A tyrosine in a surface loop is the landmark of this site, which belongs to a DUF6924 domain-containing protein from unclassified Chloroflexota. Near it lie hydrophobic side chains and an acidic stretch running from a loop into a helix. The binder is a nanobody.

Target sequence: MDDINSNDATPVIRTDFTDEVTWKKIQRDVAAINIMGFSANVRFIDERQYSGLTGQELLQRIPGLNEYGCVFVADATAMSTVEHHLLVLDPYDPKGKTFRVIPSEAWGVENNLSLANMDYYEFADSADPDGVFRGFK

Starting nanobody: QVQLVESGGGLVQAGGSLRLSCAASGITDNIKRNGWYRQAPGKERELVAGIGGRSGRTYYADSVKGRFTISRDNAKNTVYLQMNSLKPEDTAVYYCAAKVMVTKIKKYWGQGTQVTVSS

The two are predicted to dock like this:
Amino acid sequence: MDDINSNDATPVIRTDFTDEVTWKKIQRDVAAINIMGFSANVRFIDERQYSGLTGQELLQRIPGLNEYGCVFVADATAMSTVEHHLLVLDPYDPKGKTFRVIPSEAWGVENNLSLANMDYYEFADSADPDGVFRGFK
Amino acid sequence: QVQLVESGGGLVQAGGSLRLSCAASGITDNIKRNGWYRQAPGKERELVAGIGGRSGRTYYADSVKGRFTISRDNAKNTVYLQMNSLKPEDTAVYYCAAKVMVTKIKKYWGQGTQVTVSS
């Protein structure tokens, strides 16, 4: 588990293993460089031992996640929804509010939280009424 | 390494005010963001207010907006939480936190200061 902590890239943890094609699409969309030249600095964790775990279970079982600004989870919802929105976790408040993010907006969440430029709740409180962050208005 | 020491807690009547201080010492140059959290008995710890980043952006939980103000004195490496119009619901242990960033984020906590608001 120290290997996760030896990398500065923000984890994207896979917890649903039923759709490899969609998983590959999510990886591409999350890591894409946008028109402004920004991208999320992420590392994809594709380990079957995490299958079906909740965000809270991930934070409890994987040591060192609390050294990241946030953690993304590609869960069953990410695989099954049209927008493939990912769960976002606050490792500093593991029982607190969660929200989801569309892959094309993951860069802003990742960059600002990894640089300690903003707080997690600034994004969580800007999510749409359905709990999905689709960018600032 | 960073050490954080809170002070300014105590017993206060509802409607009153307190000012909490969080003095940082050690290697403080890379503190990027400061926050105040609180935890009441039987409740989860919650973020109350945050300050920092390149712009000095502030954040407040809805429960304290308009009553609490976070501020930072960089010359003293001290962060303040001015708490006005206190309510019994504000009773908690208040913790300051610092996010330090060199290559990764490290979070440091103070030991906490008790705030008790009596009716």

All structures and outcomes here are computed predictions, not measurements. Residues are numbered sequentially along each chain, not by an antibody scheme. Each variant is built on and compared with the reference, the best design so far.

At the start, the binder's CDR3 rests Ile105 and Lys107 against that tyrosine, target Tyr92, and Met101 against target Leu115. Binder Arg33, Arg57 and Lys99 form salt bridges to the acidic stretch at target Asp119 and Glu122.

## Variant 1: K32N

K32N is predicted to bind more weakly than the starting design. Binder Lys32, in CDR1, only grazes target Leu115 and Ala116, yet with the shorter, neutral asparagine the complex cannot be placed reliably. Such light contacts do not explain the loss, though the charge may matter beside an acidic surface.

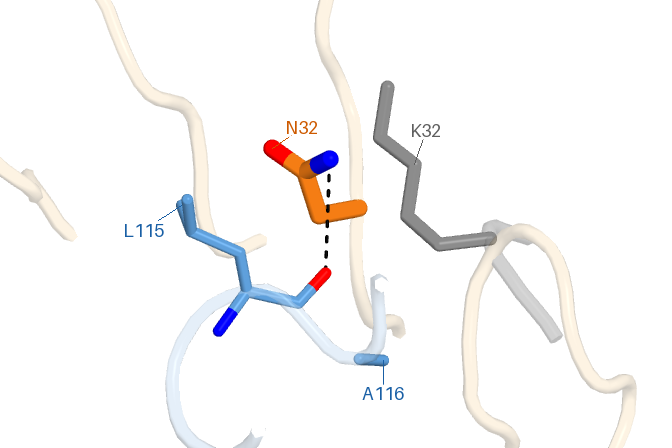
K32N beside target Leu115 and Ala116, with the old side chain in gray, the new one in orange and target residues in blue. In every panel, a dashed line is a polar contact in that particular model; a bond that most other predictions lack is treated as absent in the text.

## Variant 2: R54G+Y59P

With R54G+Y59P, both in CDR2, predicted binding weakens. Binder Arg54 brushes target Asn117, and binder Tyr59 hydrogen-bonds to target Asp125; the variant has no dependable pose. Proline cannot make that bond and may distort the strand, while glycine removes a positive charge. Either could be responsible.

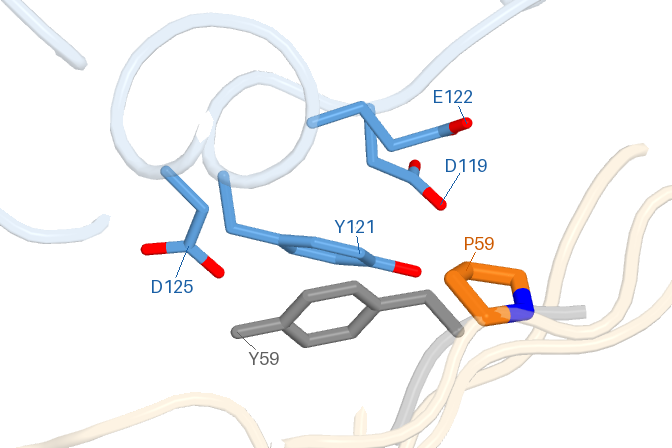
Y59P with target Asp119, Tyr121, Glu122 and Asp125.

## Variant 3: R33F

R33F leaves predicted binding about the same. In CDR1, binder Arg33 lies against target Met118 and Asp119 and forms salt bridges with Asp119 and Glu122. Phenylalanine instead settles on target Leu115 and Ala116, the nanobody shifts, and its Ile105 leaves target Ser114. Hydrophobic packing may compensate for the lost charge pairs, but the starting design remains the reference.

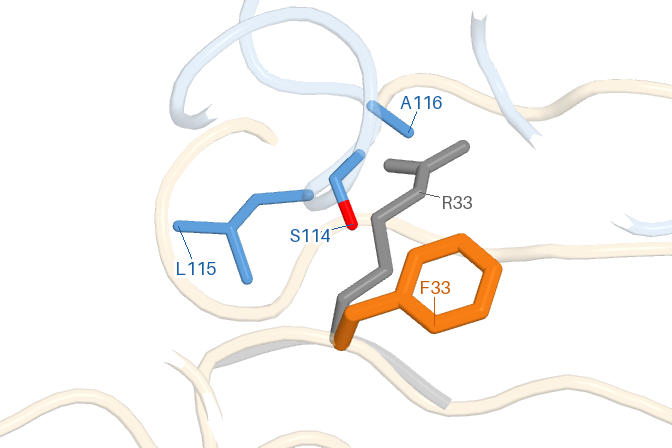
R33F with target Ser114, Leu115 and Ala116, the old binder overlaid on the new pose.

## Variant 4: I105L+K107M

The CDR3 pair I105L+K107M is predicted to bind much more tightly and becomes the reference. Binder Ile105 sits against target Tyr92 and Ser114, whereas leucine only skims these and their neighbors, including Tyr68 and Leu113. Met107 keeps the lysine's contact with target Tyr92, offering the ring a flexible, uncharged chain.

The pose also moves. Binder Arg33 gains a hydrogen bond to the backbone of target Ala116, framework Tyr37 reaches target Tyr92, and the backbone of framework Leu47 bonds to target Asp93. The gain plausibly comes from this reseating, and neither mutation can be credited alone.

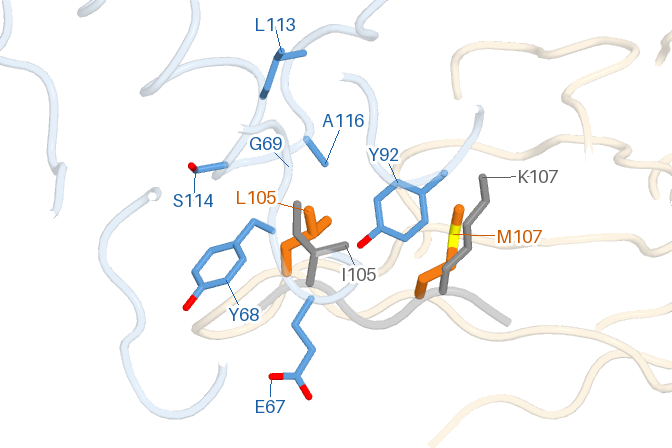
I105L+K107M among target Glu67, Tyr68, Gly69, Tyr92, Leu113, Ser114 and Ala116.

## Variant 5: K104R

Predicted binding is essentially unchanged by K104R. Binder Lys104, in CDR3, has no stable partner in the reference, while arginine bonds to the backbone of target Asn5 and forms a salt bridge with target Glu67. Polar contacts on flexible loops may barely repay the cost of displacing water. The lysine stays.

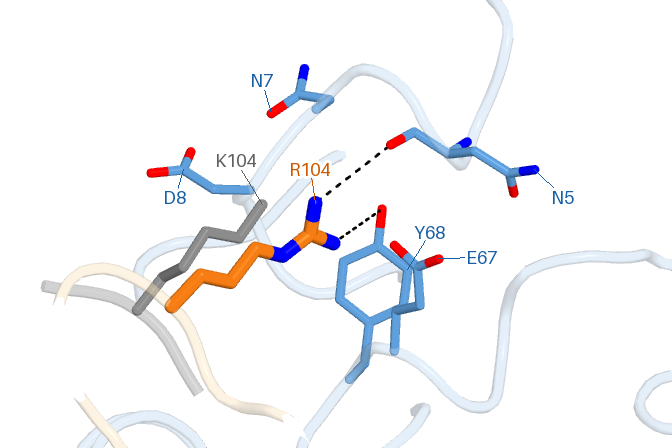
K104R near target Asn5, Asn7, Asp8, Glu67 and Tyr68.

## Variant 6: R57Y

R57Y makes no appreciable difference to predicted binding. In CDR2, binder Arg57 forms a salt bridge with target Glu122. Tyrosine instead lies along the target helix at Tyr121 and Glu122 and hydrogen-bonds to Asp125. Meanwhile, binder Arg33 loses its bonds to the backbone of target Ala116 and Asn117, and its packing on Met118. Gains and losses may cancel, and the reference is unchanged.

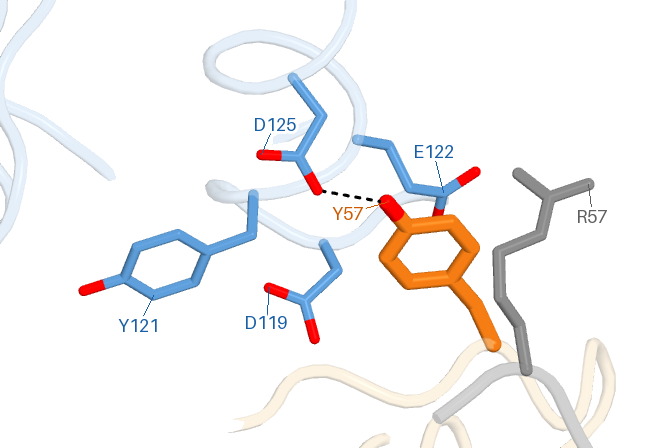
R57Y with target Asp119, Tyr121, Glu122 and Asp125.

## Variant 7: T58S

T58S is predicted to bind far more weakly. Binder Thr58, in CDR2, has only a glancing contact with target Tyr121, but removing its methyl group leaves no trustworthy pose. The contacts do not account for this. Threonine favors strand conformations and may help hold its neighbors in place.

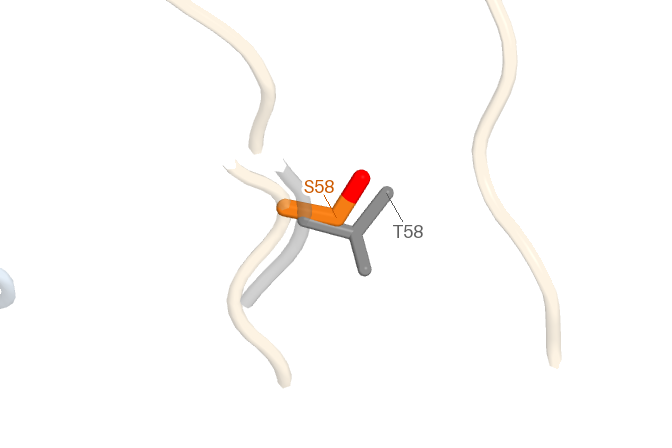
T58S, with no target residue close enough to be drawn.

## Variant 8: K32D+K99R

Combining K32D+K99R gives weaker predicted binding. Binder Lys32 now rests on target Ala116, whereas aspartate only just reaches Ala116 and the like-charged Asp119. In CDR3, Arg99 keeps the lysine's packing on target Tyr92 but exchanges the Asp119 salt bridge for a bond to the backbone of target Tyr68.

The nanobody moves, and its Arg33 leaves target Ala116, Asn117 and Met118 for Asp90 and Tyr92. Both mutations plausibly make the region around target Asp119 less welcoming.

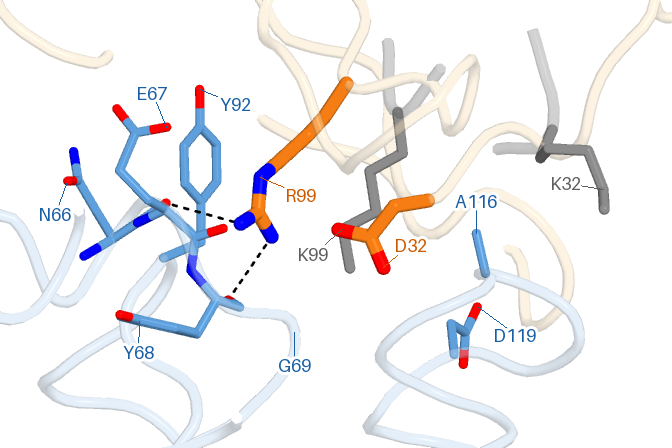
K32D+K99R with target residues including Tyr68, Tyr92, Ala116 and Asp119.

## Variant 9: K32L+Y59N

Predicted binding falls sharply with K32L+Y59N. Locally, little seems lost: binder Leu32 still meets target Ala116, and binder Asn59 keeps the tyrosine's packing on target Tyr121 while adding a hydrogen bond to it. However, the pose changes and binder Arg33 again lets go of target Ala116, Asn117 and Met118. That displacement may outweigh the new bond, although which mutation causes it is unclear.

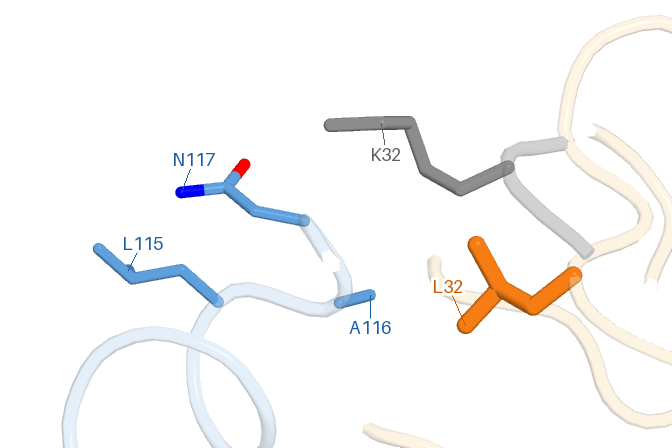
K32L beside target Leu115, Ala116 and Asn117.

## Variant 10: M101V

M101V is predicted to bind more tightly and is carried into the reference. Both side chains at this CDR3 position pack against target Leu115, so no new partner explains the gain. Valine is compact and has less flexibility to lose on binding, which may suit this hydrophobic spot.

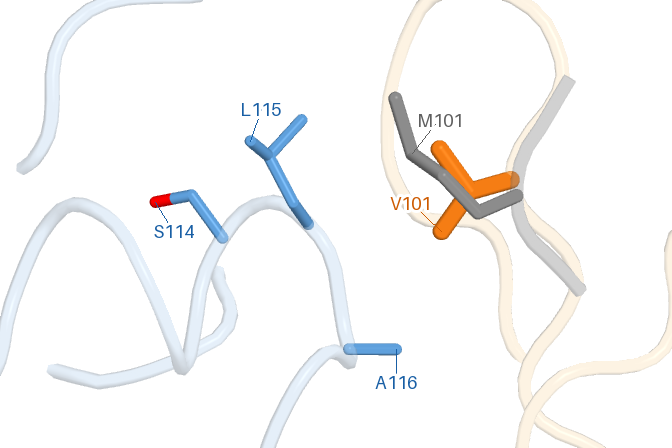
M101V against target Ser114, Leu115 and Ala116.

## Variant 11: K32L+G50R

For K32L+G50R, the prediction is much weaker binding. In the new reference, binder Lys32 hydrogen-bonds to target Asn117 and the Leu115 backbone while lying on Ala116. Leucine touches target Ala116 and Asp119 but can make neither bond. In CDR2, Gly50 hardly reaches target Tyr121, whereas arginine packs against it and pairs with target Asp125.

The nanobody shifts, and its Arg33 trades target Ala116, Asn117 and Met118 for Asp90 and Tyr121. The added salt bridges apparently cannot make up for the lost CDR1 bonds.

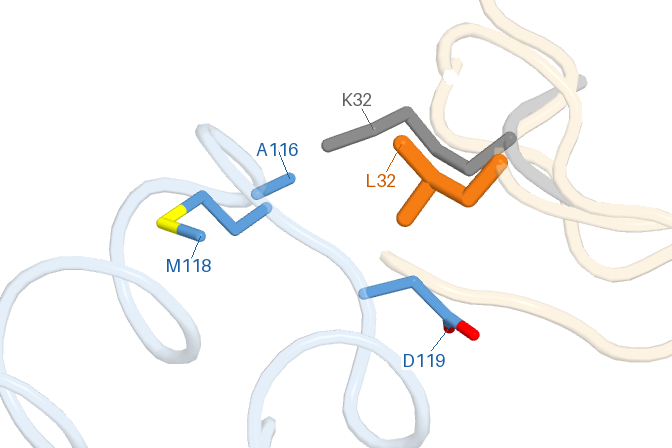
K32L with target Ala116, Met118 and Asp119, the old binder overlaid on the new pose.

## Variant 12: L105K

L105K causes a large drop in predicted binding. Binder Leu105 packs against target Tyr92 and Ser114 in this reference, and with lysine no convincing pose emerges. A charge is probably costly to bury here, even on an acidic target, since the nonpolar isoleucine and leucine both fit.

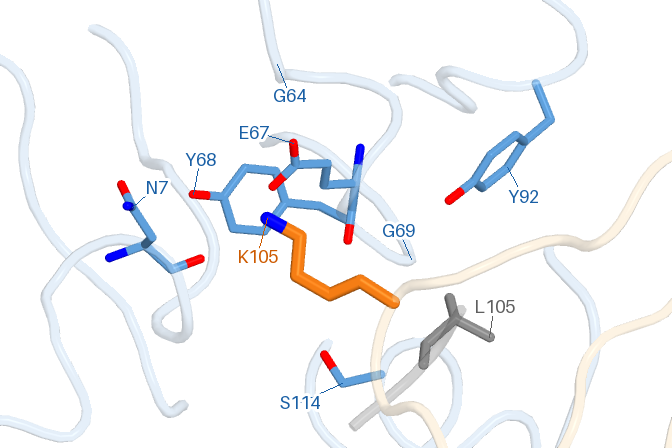
L105K overlaid on the earlier design's pose, with target residues including Glu67, Tyr68, Tyr92 and Ser114.

## Variant 13: K32Y+G50N

The K32Y+G50N variant is expected to bind far more weakly. Its placement is uncertain, so only the old contacts offer clues. Tyrosine replaces the binder amine that bonds to target Leu115 and Asn117, and asparagine adds bulk where binder Gly50 approaches target Tyr121. Lost bonds, crowding or both could be the cause.

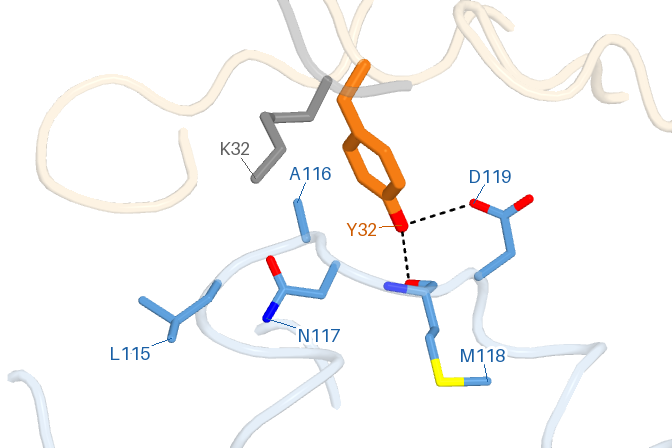
K32Y beside the target stretch from Leu115 to Asp119.

## Variant 14: K32M+V101W

K32M+V101W also lowers predicted binding greatly, and it yields no reliable pose. Methionine resembles binder Lys32 in shape but lacks the amine that bonds to target Leu115 and Asn117. Tryptophan is much larger than binder Val101 and may not fit against target Leu115. The two effects cannot be separated.

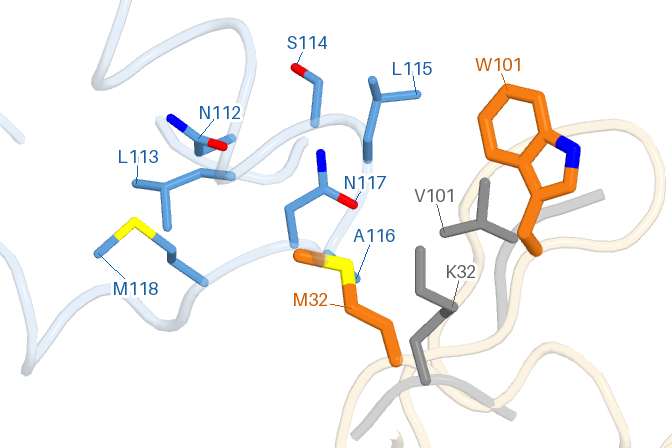
K32M+V101W overlaid on the earlier design's pose, with the target stretch from Asn112 to Met118.

## Variant 15: S55D+R57Y

S55D+R57Y, in CDR2, is predicted to bind more tightly and takes over as the reference. Binder Tyr57 again replaces the salt bridge to target Glu122 with packing on Tyr121 and Glu122 and a hydrogen bond to Asp125. This time, binder Arg33 keeps its contacts.

Binder Ser55 has no lasting partner, and aspartate puts a like charge near target Glu122, which would ordinarily be unfavorable. It may help shape the loop, but the contacts show no benefit. Because the earlier R57Y variant also lacked M101V, the improvement cannot be assigned to Asp55 alone.

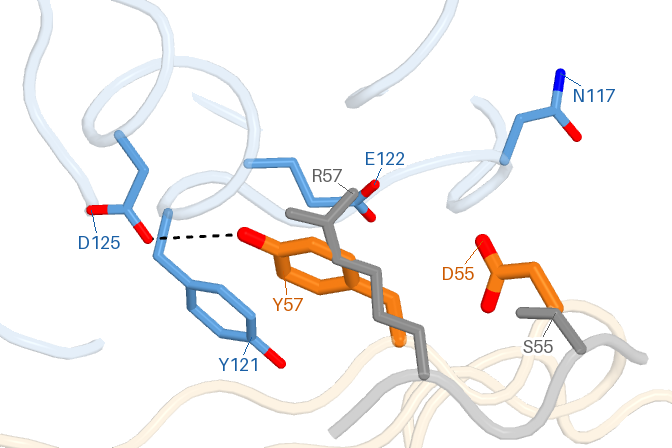
S55D+R57Y with target Asn117, Tyr121, Glu122 and Asp125.

## Variant 16: G52N+Y59L

Much weaker binding is predicted for G52N+Y59L. Neither glycine nor asparagine at binder position 52 steadily contacts the target. Binder Leu59 keeps the tyrosine's contact with target Tyr121 and adds Asp119, but binder Lys99 loses its salt bridge to Asp119. Relief of the like-charge pairing at binder Asp55 evidently does not compensate. Leucine may disturb the acid's surroundings, or asparagine may strain CDR2.

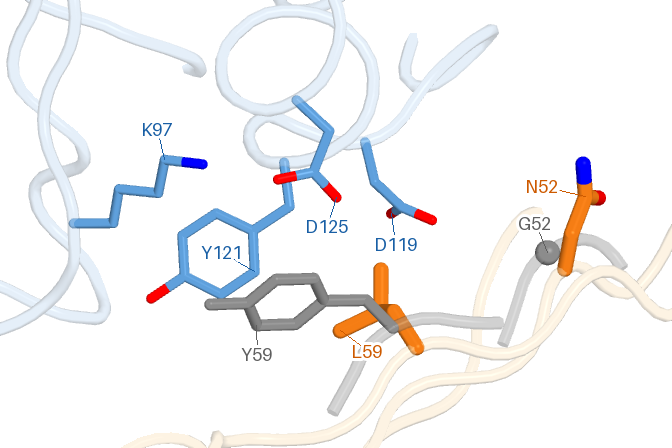
G52N+Y59L with target Lys97, Asp119, Tyr121 and Asp125.

## Variant 17: K32N

On the present reference, K32N is predicted to bind far more weakly. Asparagine keeps the contact with target Ala116 but loses the lysine's bonds to Leu115 and Asn117, probably because it is too short. The nanobody slides, and its Arg33 again abandons target Ala116, Asn117 and Met118, pairing with Asp90. This lone mutation suggests that binder Lys32 helps keep its neighbor in position.

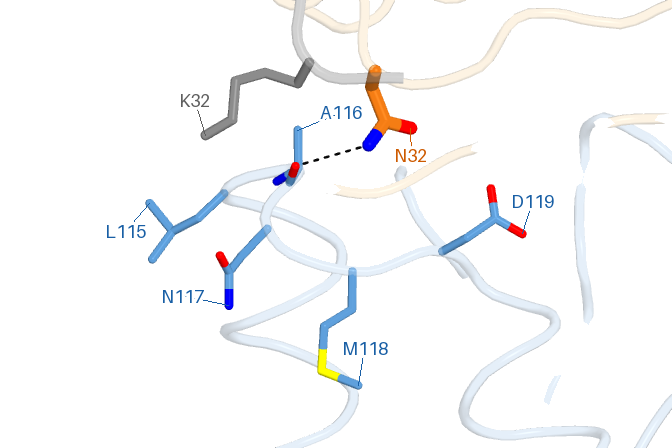
K32N beside the target stretch from Leu115 to Asp119.

## Variant 18: K32W

With K32W, the nanobody is predicted to bind more weakly. Tryptophan makes only faint contact with target Ala116, and the bonds to target Leu115 and Asn117 disappear. A large ring seems a poor substitute for a slender chain tipped with a charged hydrogen-bond donor.

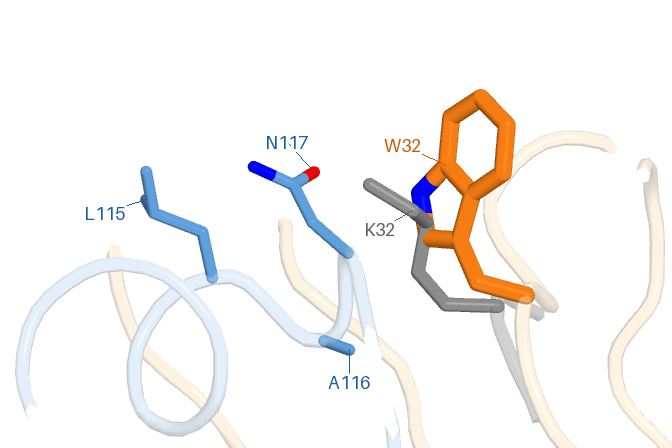
K32W beside target Leu115, Ala116 and Asn117.

## What the predictions favor

The best design carries S55D+R57Y+M101V+I105L+K107M. It is predicted to bind much more tightly than the start, with a confidently modelled interface.

Final nanobody: QVQLVESGGGLVQAGGSLRLSCAASGITDNIKRNGWYRQAPGKERELVAGIGGRDGYTYYADSVKGRFTISRDNAKNTVYLQMNSLKPEDTAVYYCAAKVVVTKLKMYWGQGTQVTVSS

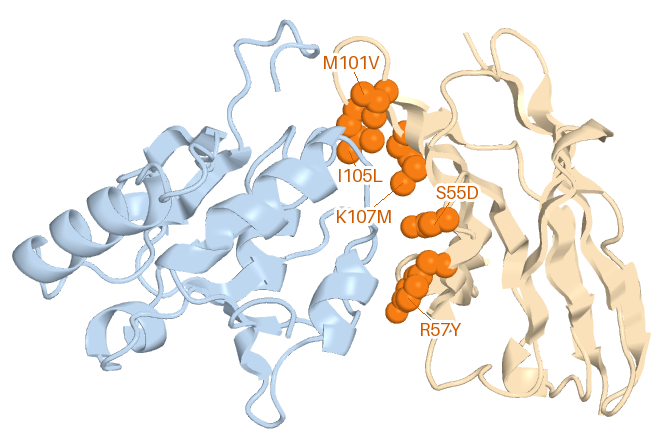
The final complex, with the target in pale blue, the binder in pale orange and side chains that differ from the start as orange spheres.

Along target Leu115 to Asp119, the predictions favor long, positive hydrogen-bond donors. Binder Lys32 and Arg33 bond to the backbone there, and Arg33 and Lys99 pair with Asp119. Every variant replacing Lys32 fares worse, although only asparagine and tryptophan are tested alone. Phenylalanine at binder position 33 is tolerated, but is tried only in the starting design.

The hydrophobic part of the site favors moderately sized nonpolar side chains. Binder Val101 suits target Leu115, while Leu105 and Met107 suit the Tyr92 region, supported by framework Tyr37 and Leu47. On the target helix bearing Tyr121, Glu122 and Asp125, the favored arrangement has tyrosines at binder positions 57 and 59, accompanied by Asp55, whose role is unresolved.

The predictions argue against lysine at binder position 105 and serine at 58. Larger residues at binder positions 50 and 52, tryptophan at 101 and replacements for Tyr59 also warrant caution, though each is tested only in combination. Extra salt bridges alone bring no reliable predicted gain, particularly when the pose shifts and CDR1 loses its hold on the target backbone.